Target, Group 1 truncated hemoglobin: MGTQPTSLYERLGGIYSIATVVDDFIDRIMVDDRLNANPRVDDAHHRVLPPGFKYLVTEMVGEASGGPQRYTGRTMEDSHRDLRITPNEWEAFMDDLNQTLDKFGVAERERSELVAIVRSTRDAIVVPVL

Starting binder, a 92-residue minibinder: MSEEFKKALERFFKDHKQGQKAYKEAKSKAAELEKEIRRLAESGESDEKLEKALLAFYQTQSRIALIPLLFHESSQQLLEEYEEALEEEEEQ

Predicted complex (target, then binder):
Amino acid sequence: MGTQPTSLYERLGGIYSIATVVDDFIDRIMVDDRLNANPRVDDAHHRVLPPGFKYLVTEMVGEASGGPQRYTGRTMEDSHRDLRITPNEWEAFMDDLNQTLDKFGVAERERSELVAIVRSTRDAIVVPVL
Amino acid sequence: MSEEFKKALERFFKDHKQGQKAYKEAKSKAAELEKEIRRLAESGESDEKLEKALLAFYQTQSRIALIPLLFHESSQQLLEEYEEALEEEEEQ
């Protein structure tokens, strides 16, 4: 009986470990002045229900990392289209993620895989600079 | 019952125990923050410290709300896995 490679989901410790990381990450982006300087982002941050937002992001990471979760929210394009997210705002968002991953001591292998998952959403979110 | 479902069940209870621990820790942190908020409000020692404590309490409350949503989702997923296991047995 052969051993299957351990999924990223399992290596992260399952849904409650993922939720702990997501909880910290969302708290950071919700209060980040670099992001809230975009008035559309600031307005969205005042309307969102934080545990609901965290729940949806937790589902997304769970599914993308190989867990049993299935993302039930709107597409990244639909949910971000009206926010007009710039490349600079994207980099602030990624900085917050890296700070969270540093806080929890996420190992380099798992960090690289998580960052790749998040970066894969960039083209649906960011408005190109022309 | 199938070996695959027995593995899913073991994962569920392991994860649920982890979730219960996280919930208790979040509740404990909220209680500590409540005490600190009361102390700072009574002393008037620092508006900045009070604001930070209020924000931390707010953030902790969102974590307290998040965890039960995940308890519910995990329970639903386990039920779905059981139904899928039964269907696979019937099809064989």

The site was a largely helical surface on which target Tyr16, Pro51, Tyr55 and Thr58 lay among the charged residues Asp23, Asp27, Lys54 and Glu59. The starting binder covered it mainly with helix 2, while helix 1 reached target Tyr16 and Ser17. All structures and binding effects described here were computed, and none was measured.

## Variant 1

Asp15Glu + Arg63Phe altered both binder helices. Asp15, in helix 1, had rested against target Tyr16, and Arg63, in helix 2, against target Asp23. The pair was predicted to improve binding greatly and became the current lead.

Glu15 kept the contact with target Tyr16 and hydrogen-bonded to Tyr9, while Phe63 covered target Thr20 and Asp23. Binder Glu73 also gained a hydrogen bond to target Tyr55. The longer acid and the flat, nonpolar ring may both have helped, but their contributions could not be separated.

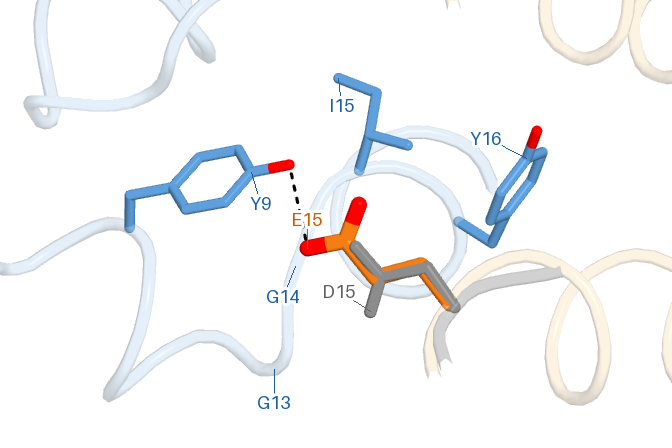
Asp15Glu near target Tyr9 and Tyr16, with the old side chain gray, the new one orange and target residues blue. Only one of the repeated predictions is pictured each time, with dashes for its possible hydrogen bonds; the discussion ignores those that don't recur across predictions.

## Variant 2

In Leu66Asn + His72Lys, the binder's leucine had lain against target Lys54 and Tyr55, whereas the histidine had no lasting contact. Predicted binding was severely impaired.

Asn66 kept both neighbors and hydrogen-bonded to the backbone of target Tyr55, and Lys72 stayed unengaged. However, binder Ser62 and Leu70 lost their hydrogen bonds to target Lys54 and Tyr16, respectively. A polar amide was probably a poor substitute for leucine against a ring and the hydrocarbon stem of a lysine.

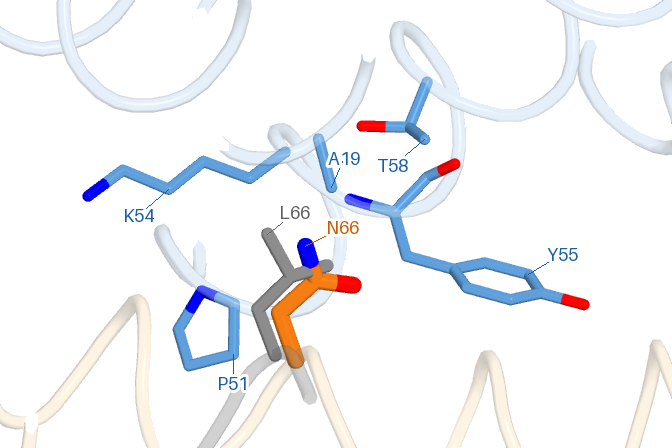
Leu66Asn beside target Lys54 and Tyr55.

## Variant 3

Gln59His + Glu73Asp replaced a binder glutamine touching target Asp27 and a glutamate touching target Tyr55 and Glu59. The changes were predicted to impair binding.

His59 added a hydrogen bond to target Asp27. Asp73 still bonded to target Tyr55 but no longer packed against Glu59, although the two negative charges remained close. Shortening the acid may have sacrificed contact without relieving repulsion.

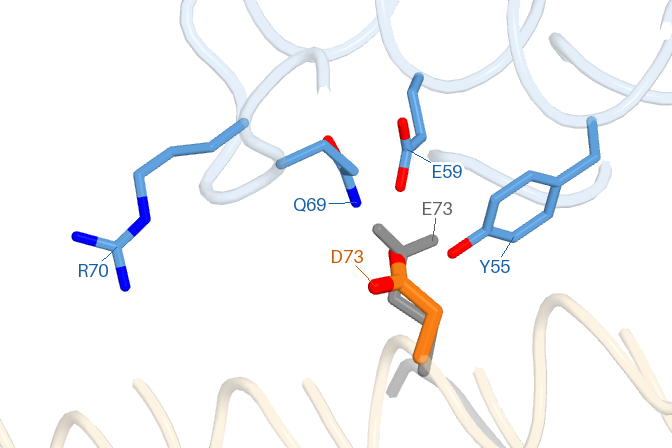
Glu73Asp with target Tyr55 and Glu59.

## Variant 4

Gly19Met + Leu66Trp enlarged two binder residues: Gly19, which had grazed target Tyr16, and Leu66, which had met target Lys54 and Tyr55. A large impairment of binding was predicted.

The binder could not be placed reliably, so no new contacts could be assigned. Crowding at either position was a plausible cause.

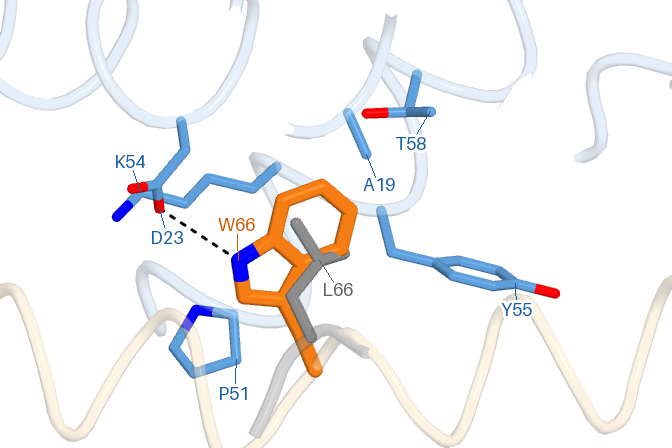
Leu66Trp among target Pro51, Lys54 and Tyr55.

## Variant 5

Leu66Val + Leu69Val shortened two binder leucines that had shared target Tyr55, with Leu66 also reaching target Lys54. Relative to the current lead, this was predicted to impair binding.

Val69 still touched target Tyr55, but Val66 exchanged both its partners for target Pro51, and binder Ser62 lost its hydrogen bond to target Lys54. Valine, which branches close to the backbone, probably lacked the reach needed at position 66.

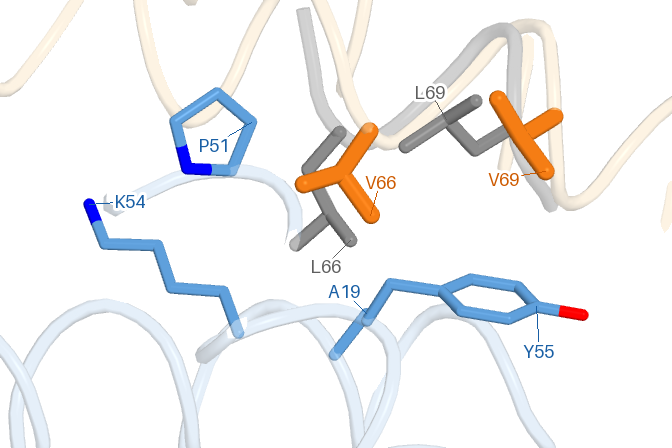
Leu66Val + Leu69Val near target Pro51, Lys54 and Tyr55.

## Variant 6

Ser62Met + Leu66Lys changed two binder neighbors of target Lys54. Ser62 had hydrogen-bonded to it and touched target Pro51, while Leu66 had spanned it and target Tyr55. Binding was predicted to be strongly impaired.

No dependable arrangement of the complex emerged. Methionine lacks serine's hydroxyl, and the new lysine would have brought a positive charge close to target Lys54, so either could have been responsible.

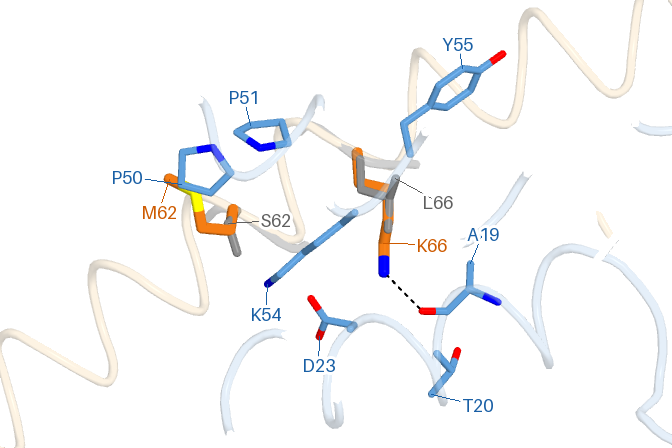
Ser62Met + Leu66Lys around target Pro51, Lys54 and Tyr55.

## Variant 7

Gln77Leu + Glu84Arg lay farther along binder helix 2, where Gln77 had only brushed target Pro68 and Gln69 and Glu84 had no persistent partner. This variant was predicted to improve binding, and both changes were carried forward in the current lead.

Leu77 settled against target Pro68 and Gln69, whereas Arg84 remained out of steady contact. A nonpolar side chain meeting the proline ring was the likelier explanation, although a longer-range effect of the charge reversal could not be excluded.

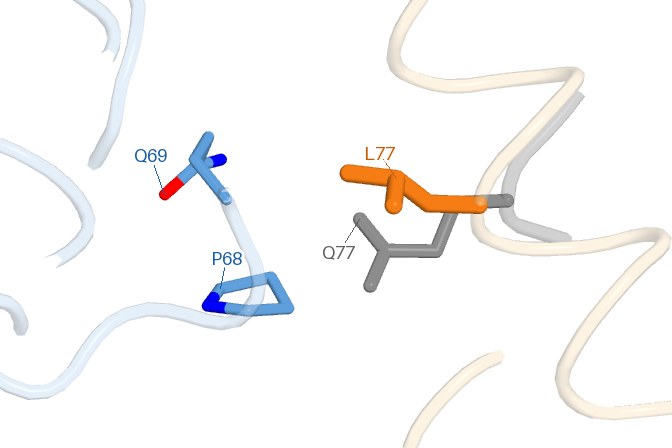
Gln77Leu beside target Pro68 and Gln69.

## Variant 8

Before Ala65Trp + Leu66Asp, the binder's alanine had sat on target Pro51 and its leucine on target Lys54 and Tyr55. The combination was predicted to impair binding sharply.

The modelled complex was too uncertain to show contacts. Tryptophan may not have fitted the space left by alanine, and a carboxylate would be costly to shield from water in leucine's place.

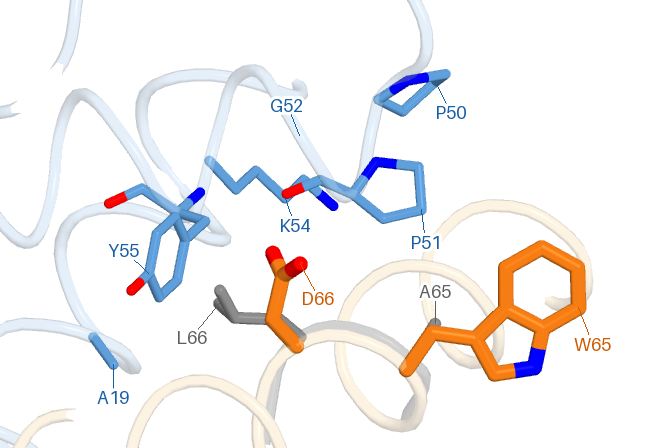
Ala65Trp + Leu66Asp with target Pro51, Lys54 and Tyr55.

## Variant 9

Arg11Tyr + Leu66Phe introduced rings where binder Arg11 had touched target Pro68 and Leu66 had touched target Lys54 and Tyr55. The prediction was for impaired binding.

Phe66 kept those partners and added target Ala19, Pro51 and Thr58, but Tyr11 only skimmed target Tyr9 and Glu10. Binder Glu15 and Phe63 lost their packing against target Tyr9 and Thr20, respectively. Broader contact at one position apparently failed to offset losses elsewhere.

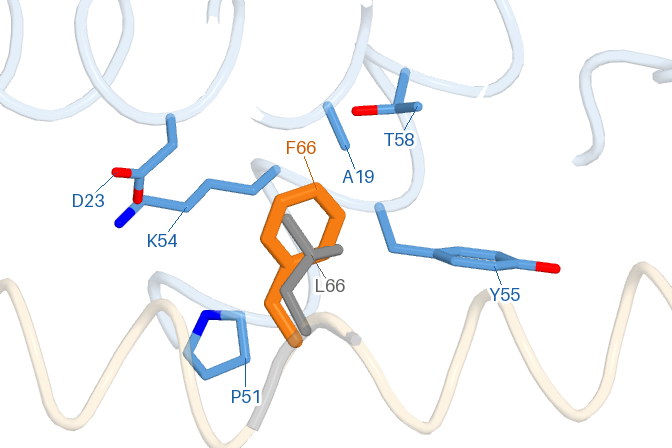
Leu66Phe among target Ala19, Pro51, Lys54, Tyr55 and Thr58.

## Variant 10

Ile37Val + Ser74Asn involved a binder isoleucine outside the interface and a serine hydrogen-bonded to target Tyr16. Predicted binding was essentially unchanged, and the current lead was retained.

Val37 made no lasting contact, while Asn74 bonded to target Gln69 instead. That bond may have compensated for several losses, including contacts from binder Leu70 and Phe71 to target Tyr16.

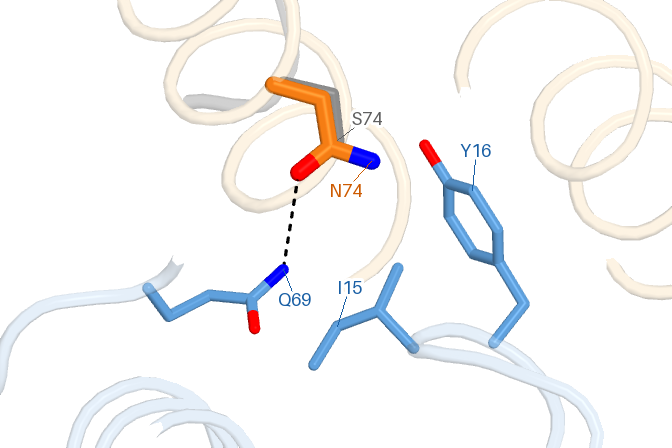
Ser74Asn near target Tyr16 and Gln69.

## Variant 11

Phe63Arg + Leu70Phe replaced the binder ring on target Thr20 and Asp23 and the leucine nestled among target Tyr16, Tyr55 and Thr58. Together they were predicted to impair binding.

Both positions kept their partners, with Arg63 adding a hydrogen bond to target Thr20 and Phe70 reaching target Ile15. Yet binder Gln18, Tyr58 and Ser74 lost contacts with target Gly13, Pro50 and Tyr16, respectively, suggesting that the binder sat less well overall.

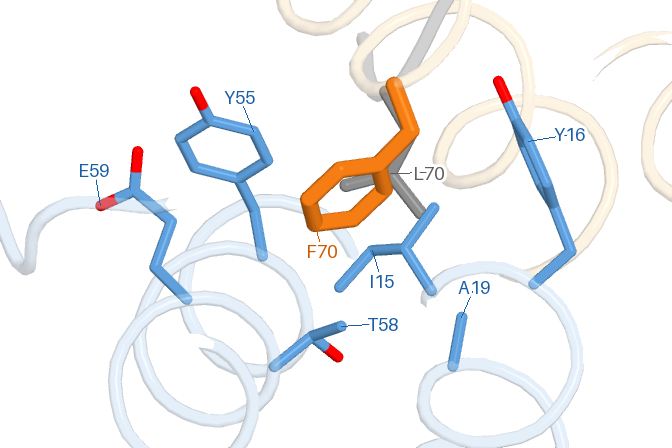
Leu70Phe amid target Ile15, Tyr16, Tyr55 and Thr58.

## Variant 12

Leu70Tyr + Ser74Met altered two binder partners of target Tyr16, the leucine that packed against it and the serine that hydrogen-bonded to it. Modelled binding was greatly impaired.

Tyr70 made wider contact and bonded to target Thr58, while Met74 met target Ile15 and Pro68. Binder Ser62, Ala65 and Phe71 lost interactions with target Lys54, Pro51 and Tyr16, respectively. The added bulk may have displaced helix 2.

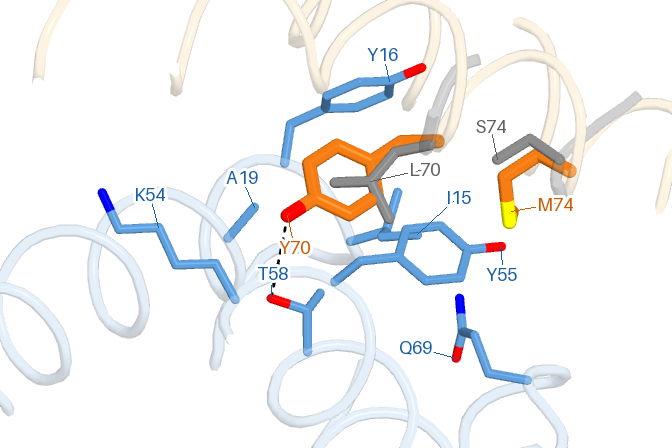
Leu70Tyr + Ser74Met with target Ile15, Tyr16, Tyr55 and Thr58.

## Variant 13

Phe63Trp + Leu66Ile enlarged the binder ring on target Thr20 and Asp23 and reshaped the side chain on target Lys54 and Tyr55. These changes were predicted to impair binding severely.

Trp63 added target Ala19, whereas Ile66 gained target Pro51 but lost Tyr55. Binder Ser74 also lost its bond to target Tyr16. As with valine, branching near the backbone may have suited position 66 poorly, though the tryptophan could have contributed.

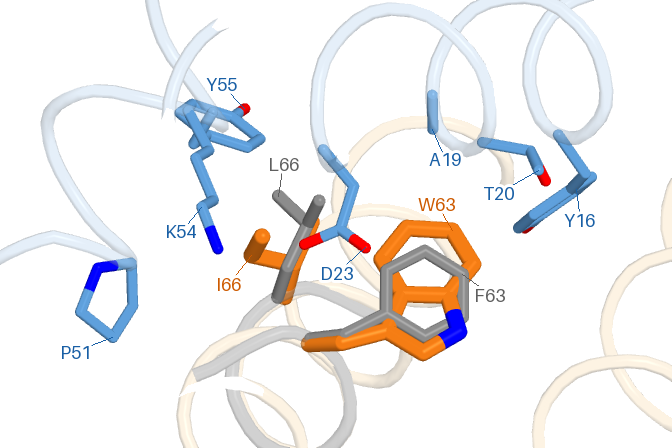
Phe63Trp + Leu66Ile near target Thr20, Asp23, Lys54 and Tyr55.

## Variant 14

Leu69Phe + Ser74Asn changed the binder's leucine on target Tyr55 and its serine bonded to target Tyr16. Impaired binding was predicted.

Phe69 found no additional partner, and Asn74 made only glancing contacts. Because Ser74Asn had been tolerated in variant 10, the phenylalanine was the likelier cause, although here the asparagine also lacked its bond to target Gln69.

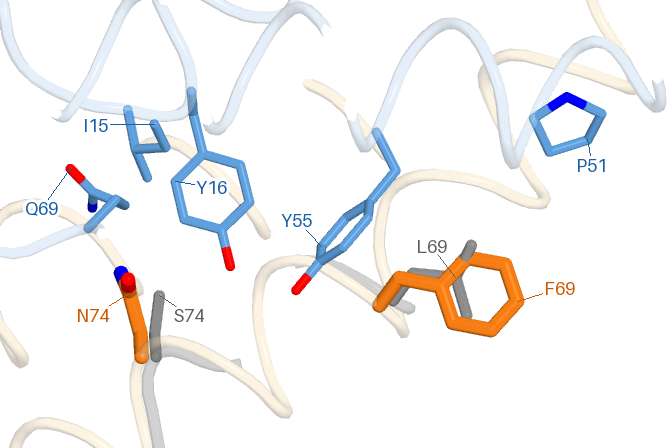
Leu69Phe + Ser74Asn beside target Tyr16, Tyr55 and Gln69.

## Variant 15

Glu15Asp + Phe63Arg restored two starting residues. Binder Glu15 had touched target Tyr9, Gly14 and Tyr16, and Phe63 had covered target Thr20 and Asp23. The reversal was predicted to impair binding.

Asp15 retained only target Tyr16. Arg63 hydrogen-bonded to target Thr20, and binder Arg11 formed a salt bridge with target Glu10, but these polar gains apparently did not make up for the glutamate's reach and the ring's packing, consistent with variant 1.

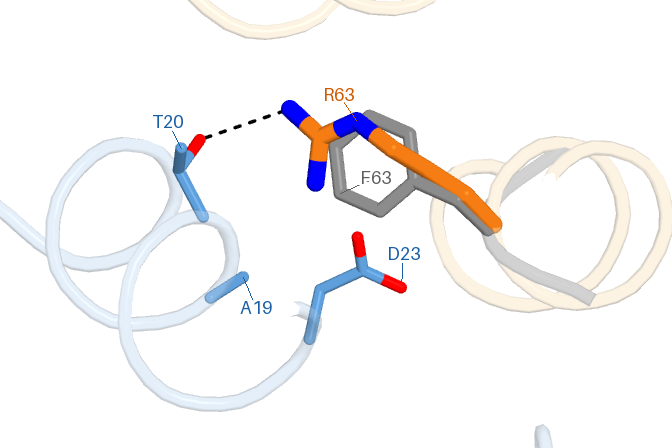
Phe63Arg with target Ala19, Thr20 and Asp23.

## Variant 16

In Glu15Met + Phe71Tyr, both original binder residues had touched target Tyr16, and the glutamate had also bonded to target Tyr9. The pair was predicted to impair binding greatly.

No trustworthy binding geometry was obtained, leaving the cause unresolved. Losing the carboxylate's hydrogen bond and having to accommodate a new hydroxyl were both possibilities.

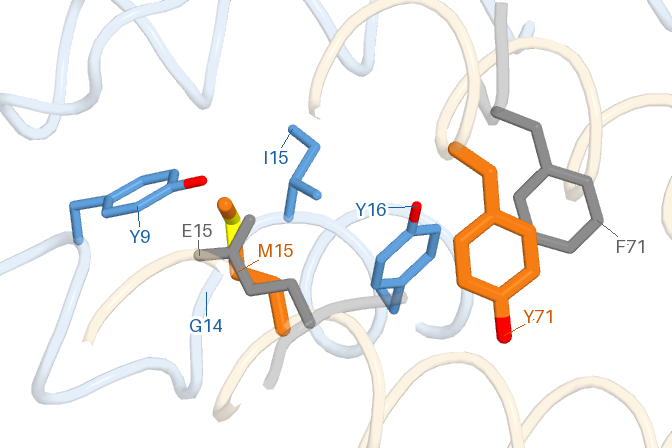
Glu15Met + Phe71Tyr near target Tyr9 and Tyr16.

## Variant 17

Glu15Asp + Gly19Tyr shortened the binder acid that reached target Tyr9, Gly14 and Tyr16, and added a ring where glycine had grazed target Tyr16. Computed binding was strongly impaired.

Both new residues touched target Tyr16, but the bond to target Tyr9 disappeared, and binder Leu70, Phe71 and Ser74 each lost an interaction with target Tyr16. The new ring may have disturbed that tyrosine's fit against helix 2.

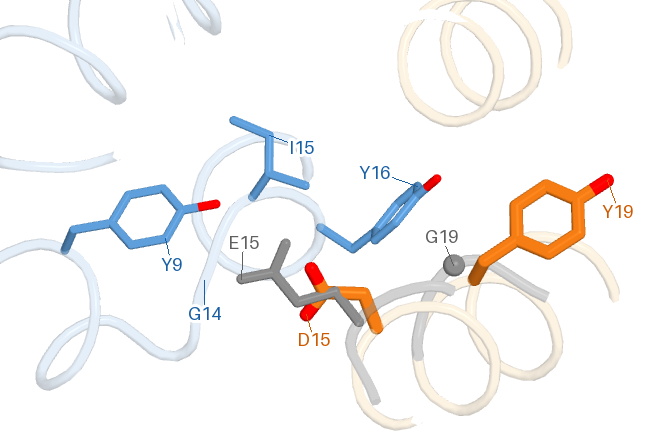
Glu15Asp + Gly19Tyr beside target Tyr9, Gly14 and Tyr16.

## Final design

The best design was variant 7, carrying Asp15Glu + Arg63Phe + Gln77Leu + Glu84Arg, which together were predicted to improve binding greatly over the start.

Final sequence: MSEEFKKALERFFKEHKQGQKAYKEAKSKAAELEKEIRRLAESGESDEKLEKALLAFYQTQSFIALIPLLFHESSQLLLEEYERALEEEEEQ

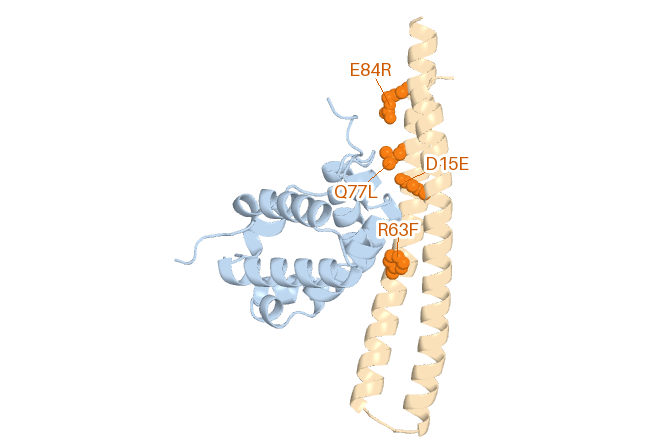
The final complex, with the target pale blue, the binder pale orange and side chains that differ from the start as orange spheres.

The predictions favored a nonpolar face on binder helix 2, with Phe63 on target Thr20 and Asp23, Leu66 on target Lys54 and Tyr55, Leu69 on target Tyr55, Leu70 and Phe71 on target Tyr16, and Leu77 on target Pro68 and Gln69. Around this face, they favored polar side chains of the length needed to form hydrogen bonds, with binder Glu15, Ser62 and Glu73 reaching target Tyr9, Lys54 and Tyr55, respectively. Binder position 74 accepted serine or, in one setting, asparagine.

They disfavored every variant that replaced binder Leu66, whether with a polar, charged, aromatic or beta-branched residue, as well as those adding bulk at binder positions 19, 62, 65, 69, 70 or 71. Because changes came in pairs, these preferences for individual positions remained inferences. Overall, the predictions favored extending contact at the edges of the site while preserving the fit around target Tyr16 and Tyr55.